A phenylalanine, set on a strand among polar neighbours, is the landmark of this site on the regulatory chain of aspartate carbamoyltransferase from Vibrio vulnificus. The binder is a nanobody. Every structure and binding effect described here is computed, and none is measured.

Target sequence: MNKETKLQVEAIKNGTVIDHIPAQVGIKVLKLFDMHNSSQRVTIGLNLPSSALGNKDLLKIENVFINEEQASKLALYAPHATVNQIEDYQVVKKLALELPEFVSDVFECPNTNCITHNEPVASNFRVFEKKGDVRLKCKYCEKVFSREIVTER

Starting nanobody: QVQLVESGGGPVEAGGSLRLSCAASGRTSDIFAMAWFRQAPGKEREFLSVLLWRSGSTSIADSVKGRFTMSRDPAKITVYLQMNGLKPEDTAVYYCAAAHGNGIIRPQDPSSYQDWGQGTQVTVSS

Predicted complex (target, then binder):
């Protein structure tokens, strides 16, 4: 019984499997889709071995399904993750992860002098990828930030 | 919109069986899943089963597993709930529901379903 993949997590009949999540990001992904409030079984693998990432997180979410719009929100945290829709123990669809062009009212601008901190305007960022990293350009102050330093509101 | 019509309810003696049907019409091409719920007087709607339309795969709530079975006729766009070993506590209005694929779908959650039937009464006498 020397193949680790067989003993790692129980297969799911129906639901969503999100694989190749960067290590330490899996909990954020779980919260992004409000899956921590589900009455359904959620299996999370943290810091698992990965040939592509060195280490990865994995989510198996029974009896919950997401669409491609929701998968694109995942790209903000894990642009290279794989999202699999499972039906009857088989992958029936892989959802494409495409970065949204803009995000509104999700993140706080790290520039403390930005008008979004002292005026009633929703934050807005243009989203793009540069050399594998997600970048956010604030609509108002026009500064560019790494996704890693931007916090959710 | 999808119109859902349940049928097959009625009185039955304890230990008996019923088969409920739910026929879908209208914009049925958008159906992702169809489900059965029930609601007893004074109680909240209870999830019973879901069928994923692409594959026909089903999931059954633990409370009725082994007694209830869900199936479909894809040509008629109809789902069925076969109920065996009925008990007085199964007395309820039974509802069919349909979910579209345009959001987070939690099959056990009534809020995932956009279209509902009128319900069919099942009454189990002791």
């Amino acid at each position: 019984m020397n193949k680790e993949t067989k003993l790692q997590v129980e297969a799911i009949k129906n639901g969503t499997v999100i694989d190749h999540i960067p290590a330490q990001v899996g909990i954020k992904v779980l919260k992004l889709f409000d899956m921590h409030n589900s009455s359904q079984r959620v299996t999370i693998g943290l810091n698992l071995p990965s040939s592509a990432l060195g280490n990865k997180d994995l989510l198996k979410i029974e009896n919950v399904f997401i669409n491609e719009e929701q998968a694109s929100k995942l790209a903000l945290y894990a642009p290279h993750a794989t999202v699999n829709q499972i039906e009857d123990y088989q992958v029936v669809k892989k959802l494409a992860l495409e970065l949204p062009e803009f995000v509104s009212d999700v993140f706080e601008c790290p520039n403390t002098n930005c008008i979004t901190h002292n005026e009633p305007v929703a934050s807005n960022f243009r989203v793009f990828e540069k050399k594998g990293d997600v970048r956010l350009k604030c609509k108002y102050c026009e500064k560019v930030f790494s996704r890693e330093i931007v916090t959710e509101r | 919109q999808v119109q859902l019509v349940e049928s097959g309810g009625g009185p039955v003696e304890a230990g008996g069986s019923l088969r409920l049907s739910c026929a879908a019409s209208g914009r049925t091409s958008d159906i992702f899943a169809m489900a059965w719920f029930r609601q007893a007087p004074g109680k909240e709607r209870e999830f019973l089963s879901v069928l994923l339309w692409r594959s026909g795969s089903t999931s059954i709530a633990d409370s009725v597993k082994g007694r209830f079975t869900m199936s479909r006729d894809p040509a008629k766009i109809t789902v069925y709930l076969q109920m065996n070993g009925l008990k007085p506590e199964d007395t309820a209005v039974y509802y069919c529901a349909a979910a579209h694929g345009n959001g987070i779908i939690r099959p056990q959650d009534p809020s995932s379903y956009q279209d509902w039937g009128q319900g069919t009464q099942v009454t189990v006498s002791s």

Numbering runs sequentially along each chain, without an antibody scheme. That phenylalanine is target F65, and all three binder loops meet it: CDR1 through F32, CDR2 through L52, and CDR3 through I105 and P107. Each mutant carries one swap in the binder and is compared with the incumbent, the best design so far.

Take R to I at position 54, in CDR2. The arginine rests against target E87 and V92, near the like charge of K93. Which better describes this mutant: a stronger binder than the incumbent, or a weaker one?

Prediction: Neither; it binds about equally. Isoleucine keeps V92 but leaves E87, and binder Q108 loses target Q40. Relief from charge repulsion may offset the lost packing.

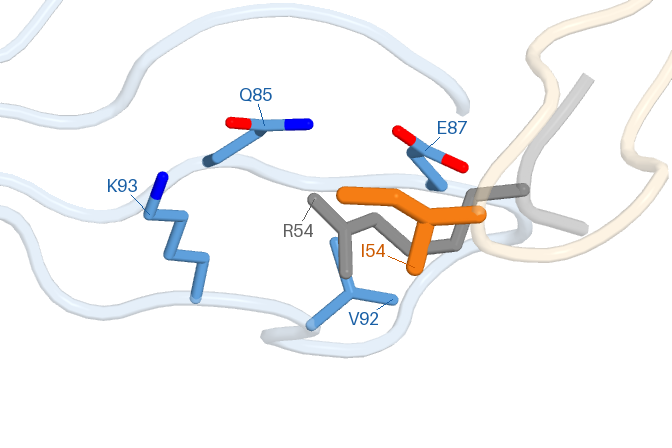
R to I at position 54 beside target E87, V92 and K93, with the old side chain gray, the new one orange and target residues blue. In every panel, a dashed line is a polar contact in that particular model; some don't hold up in repeat predictions, and the text doesn't count them.

Consider P to H at position 107, in CDR3, where proline lies against target F65. Is the swap likely to strengthen binding?

Prediction: No, it probably weakens it. Histidine keeps F65 and hydrogen bonds to target N63, including backbone to backbone. CDR2 also gains hydrogen bonds, but binder F32 loses target Q85 and binder R54 loses target E87. The bulky ring may shift the fit enough to cancel its gains.

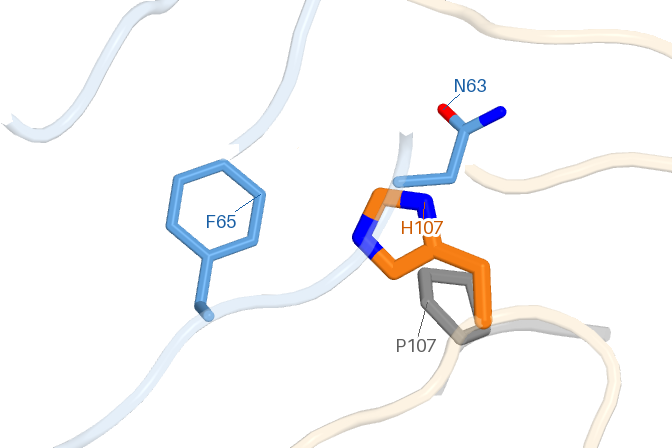
P to H at position 107, with target N63 and F65.

Now try R to K at position 54, again replacing the arginine beside target E87, V92 and K93. Is this likely to make the binder stickier?

Prediction: No, likely far less sticky. No reliable bound arrangement emerges. Lysine's more concentrated charge might sit badly near K93, but there are no contacts to confirm this.

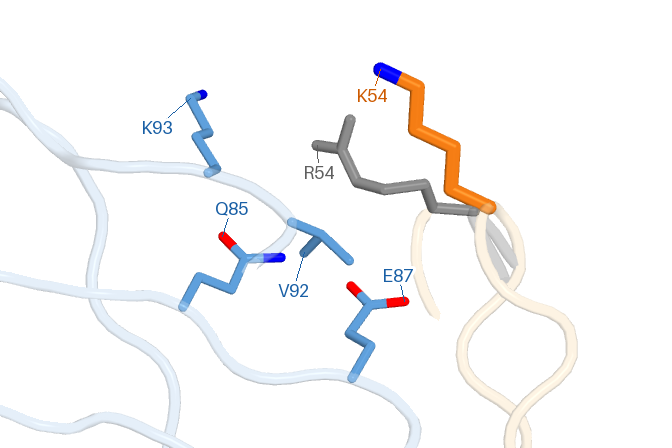
R to K at position 54, overlaid on the incumbent's pose, with target E87, V92 and K93.

Take G to D at position 103, in CDR3. The glycine only grazes target F65, I66, N67 and Q70. Is the mutant a stronger binder or a weaker one?

Prediction: A much weaker one, with no convincing placement on the target. Glycine permits close approach and unusual backbone angles, and a charged side chain may spoil either.

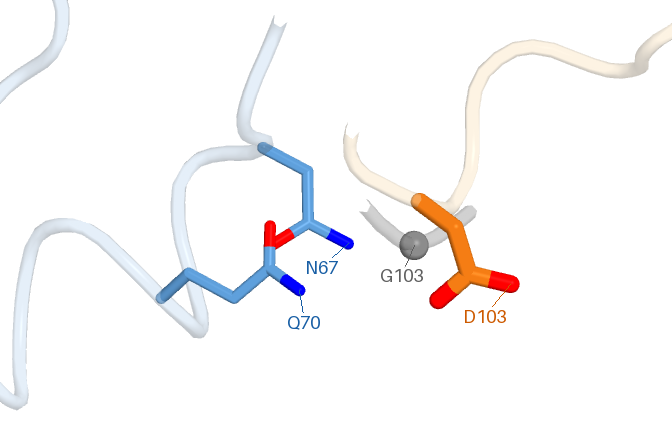
G to D at position 103, overlaid on the incumbent's pose, with target N67 and Q70.

Consider R to W at position 54, where arginine lies along target E87 and V92. Is this likely to strengthen binding?

Prediction: No, it probably weakens it greatly. The model cannot settle on a complex. The rigid indole may be too broad for a spot that accepts isoleucine.

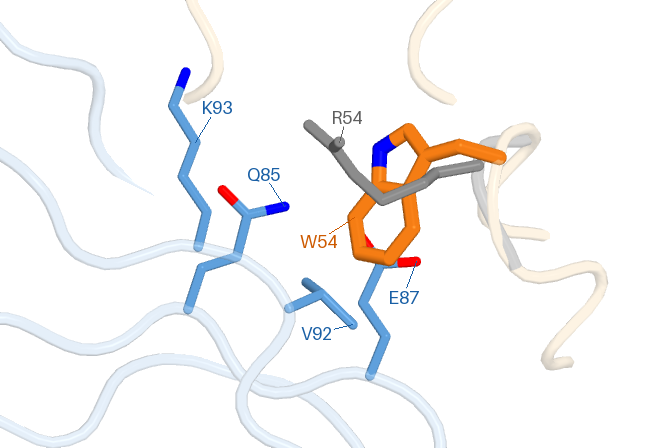
R to W at position 54, overlaid on the incumbent's pose, with target E87, V92 and K93.

Now try L to V at position 52, in CDR2. The leucine nestles against target N14, F65 and E87. Is the binder likely to become stickier?

Prediction: No, likely far less sticky, and its position on the target becomes uncertain. Valine is also hydrophobic, but it is shorter and branches next to the backbone, so it may fail to reach those three residues.

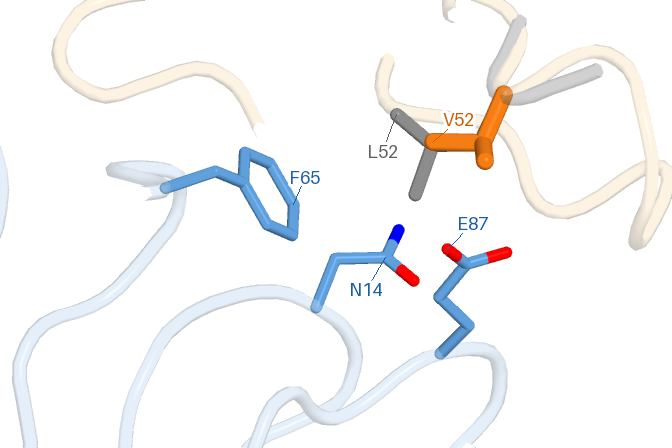
L to V at position 52, overlaid on the incumbent's pose, with target N14, F65 and E87.

Take G to L at position 101, in CDR3, where glycine just brushes target N67. Which describes the mutant better, stronger or weaker?

Prediction: A stronger binder, and it becomes the incumbent. Leucine settles against target F65, I66 and N67, while binder G103 gains a backbone hydrogen bond with N67. Binder R54 and S55 each give up an interaction with target E87. Covering more of the hydrophobic strand, and perhaps steadying the loop, seems to outweigh those losses.

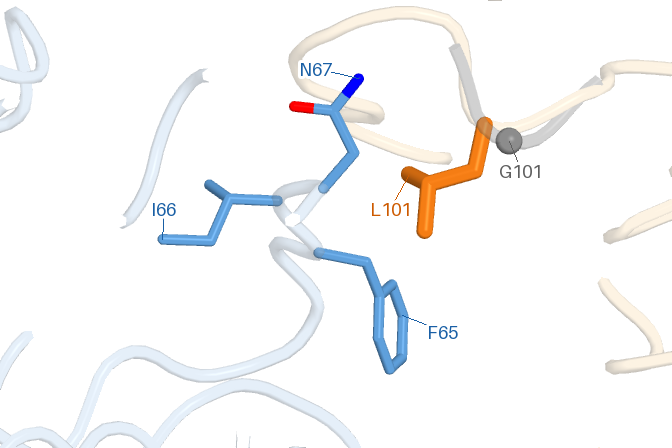
G to L at position 101, with target F65, I66 and N67.

With L101 in place, consider D to Y at position 109, in CDR3. The aspartate has no lasting contact with the target. Is the swap likely to strengthen binding?

Prediction: No, probably neutral, so it is not kept. Tyrosine only skims target S39 and Q40, and binder S55 regains its backbone hydrogen bond to target E87. The ring probably buries too little at this rim to matter.

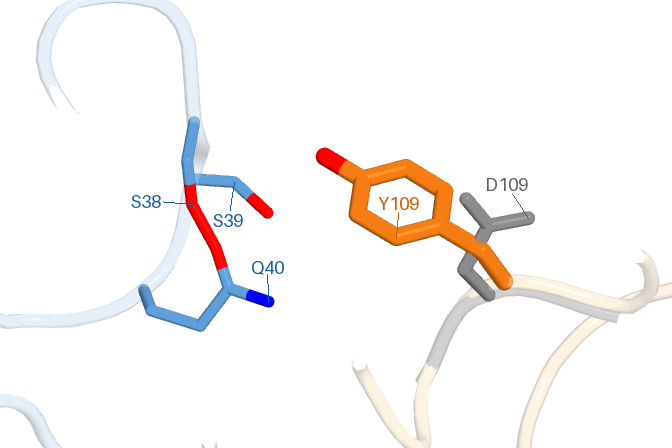
D to Y at position 109, with target S38, S39 and Q40.

Now try R to P at position 106, in CDR3. The arginine hydrogen bonds to the backbone of target F33 and leans on V64. Is the binder likely to become stickier?

Prediction: No, likely far less sticky. No dependable complex is found. Proline removes the long side chain and constrains the backbone, which may disrupt the pairing of neighbouring binder I105 with target F65.

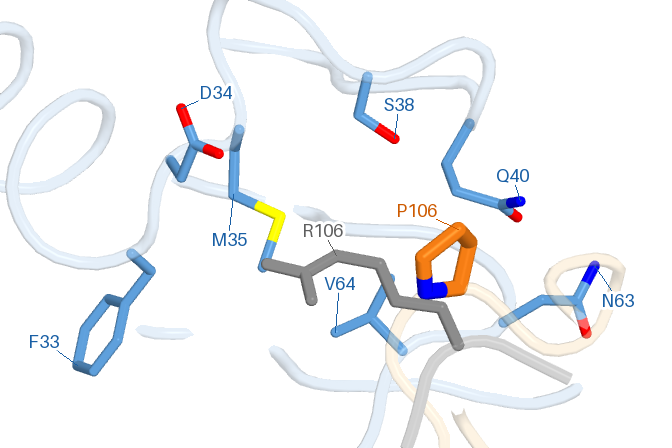
R to P at position 106, overlaid on the incumbent's pose, with target F33, D34, Q40 and V64.

Take P to V at position 107. In the incumbent, this proline rests on target N63 and F65. Is the mutant a stronger binder or a weaker one?

Prediction: A stronger one, and it takes over as the incumbent. Valine keeps both contacts and adds a backbone hydrogen bond with N63, which proline, lacking an amide hydrogen, cannot donate. Histidine also made that bond, so the likely advantage is making it with a compact side chain.

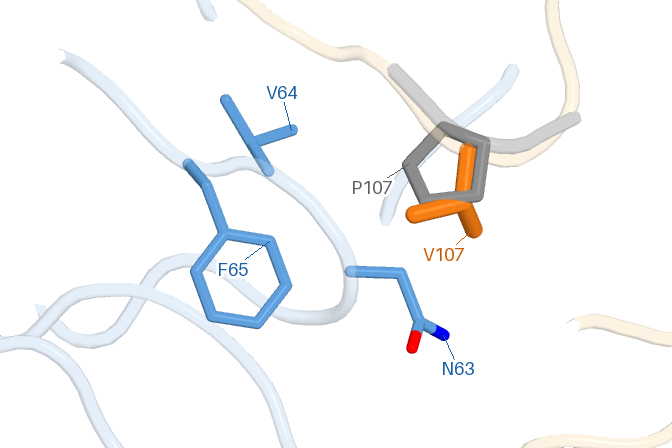
P to V at position 107, with target N63, V64 and F65.

With L101 and V107 carried forward, consider V to G at position 107. The valine touches target N63 and F65 and pairs with the backbone of N63. Is the swap likely to strengthen binding?

Prediction: No, probably neutral, and valine stays. Glycine loses the packing but retains the hydrogen bond. This suggests that the backbone matters more here than side-chain contact does.

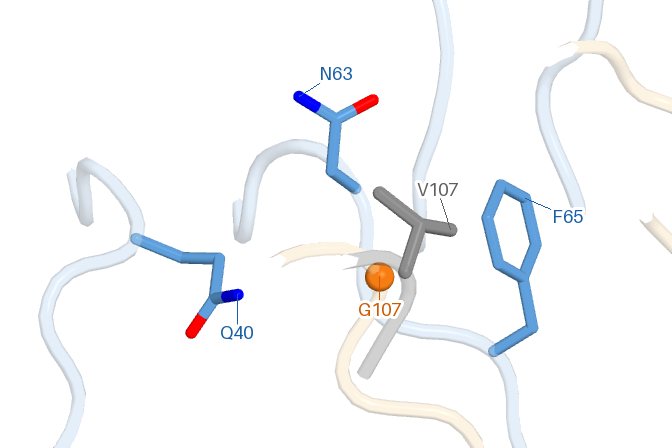
V to G at position 107, with target Q40, N63 and F65.

Now try L to H at position 52, where leucine meets target N14, F65 and E87. Is the binder likely to become stickier?

Prediction: No, likely unchanged, and leucine stays. Histidine reaches the same three residues. Binder I104 gains contact with target F33, while binder T58 and S59 lose hydrogen bonds to target N14 and N63, respectively. Given the result with valine, reach may count for more than hydrophobicity in this partly polar spot.

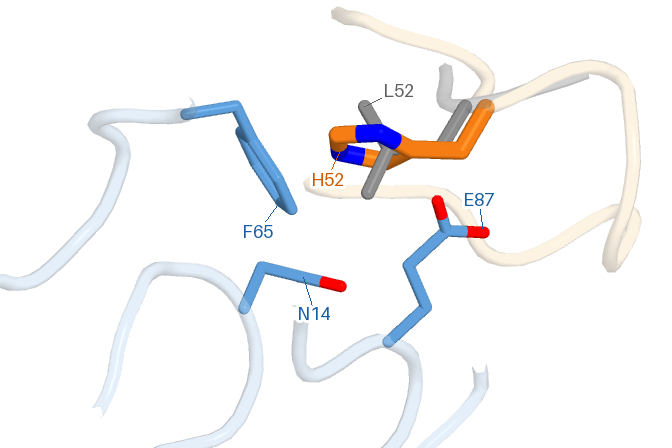
L to H at position 52, with target N14, F65 and E87.

Take R to M at position 106, replacing the arginine that bonds to the backbone of target F33 and lies on V64. Which describes the mutant better, stronger or weaker?

Prediction: Neither; it binds about as well, and arginine stays. Methionine forfeits the hydrogen bond but lies against target V64 and Q40. The charge appears dispensable, so the trouble with proline more likely came from its ring or its short reach.

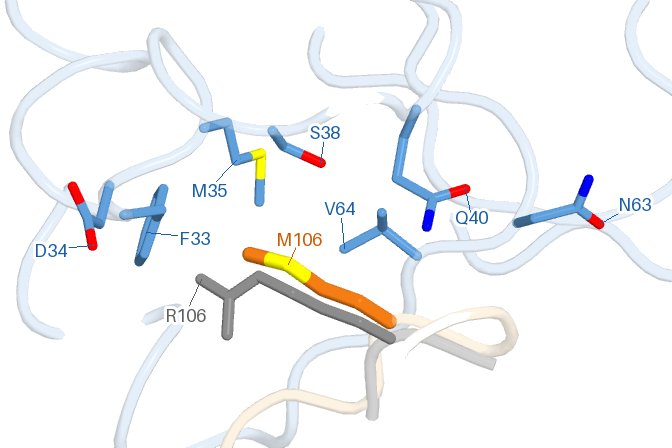
R to M at position 106, with target F33, D34, Q40 and V64.

Consider L to M at position 52, again replacing the leucine against target N14, F65 and E87. Is this likely to strengthen binding?

Prediction: No, probably neutral, so it is not adopted. Methionine lets go of N14 but holds F65 and E87. Like leucine and histidine, it extends farther than valine, which may be enough.

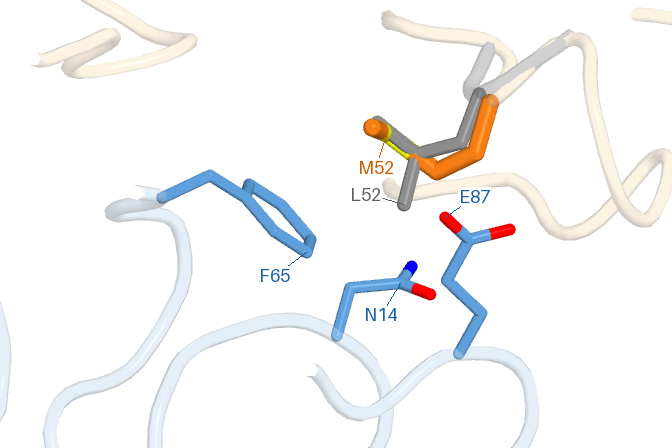
L to M at position 52, with target N14, F65 and E87.

Now try I to L at position 104, in CDR3. The isoleucine sits against target I66 and Q70. Is the binder likely to become stickier?

Prediction: No, likely unchanged, and isoleucine stays. Leucine keeps I66 and trades Q70 for target F33 and V64, while binder R54 loses target V92. This hydrophobic patch seems to accept either shape.

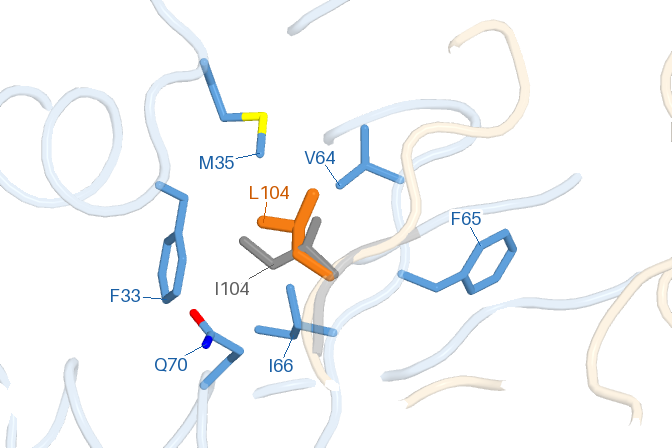
I to L at position 104, with target F33, V64, I66 and Q70.

The best design overall carries two swaps, G to L at position 101 and P to V at position 107, and is predicted to bind far better than the starting nanobody.

Final sequence: QVQLVESGGGPVEAGGSLRLSCAASGRTSDIFAMAWFRQAPGKEREFLSVLLWRSGSTSIADSVKGRFTMSRDPAKITVYLQMNGLKPEDTAVYYCAAAHLNGIIRVQDPSSYQDWGQGTQVTVSS

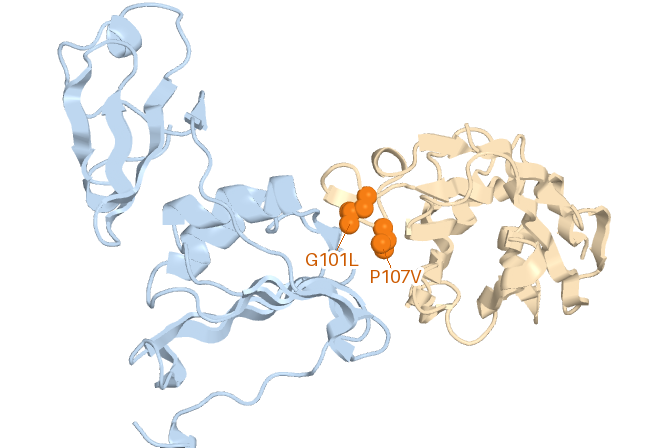
The final complex, with the target pale blue, the binder pale orange and the side chains changed from the start as orange spheres.

The predictions favor a binder whose CDR3 pairs with the target strand from N63 to N67: binder G103 with N67, I105 with F65, and V107 with N63. Around that pairing, they favor leucine at binder position 101, an aliphatic side chain at 104, a long flexible one at 106, and a small residue with a free backbone amide at 107. Position 109 shows little preference between the residues tried.

In CDR2, they favor enough reach at position 52 to meet target F65 and E87, and arginine or isoleucine at 54 against target V92. Binder S55, S57, T58 and S59 add hydrogen bonds to target K13, N14, N63, E87 and D88, though none of them is varied here. The predictions argue against valine at binder position 52, lysine or tryptophan at 54, aspartate at 103, proline at 106, and histidine or proline at 107.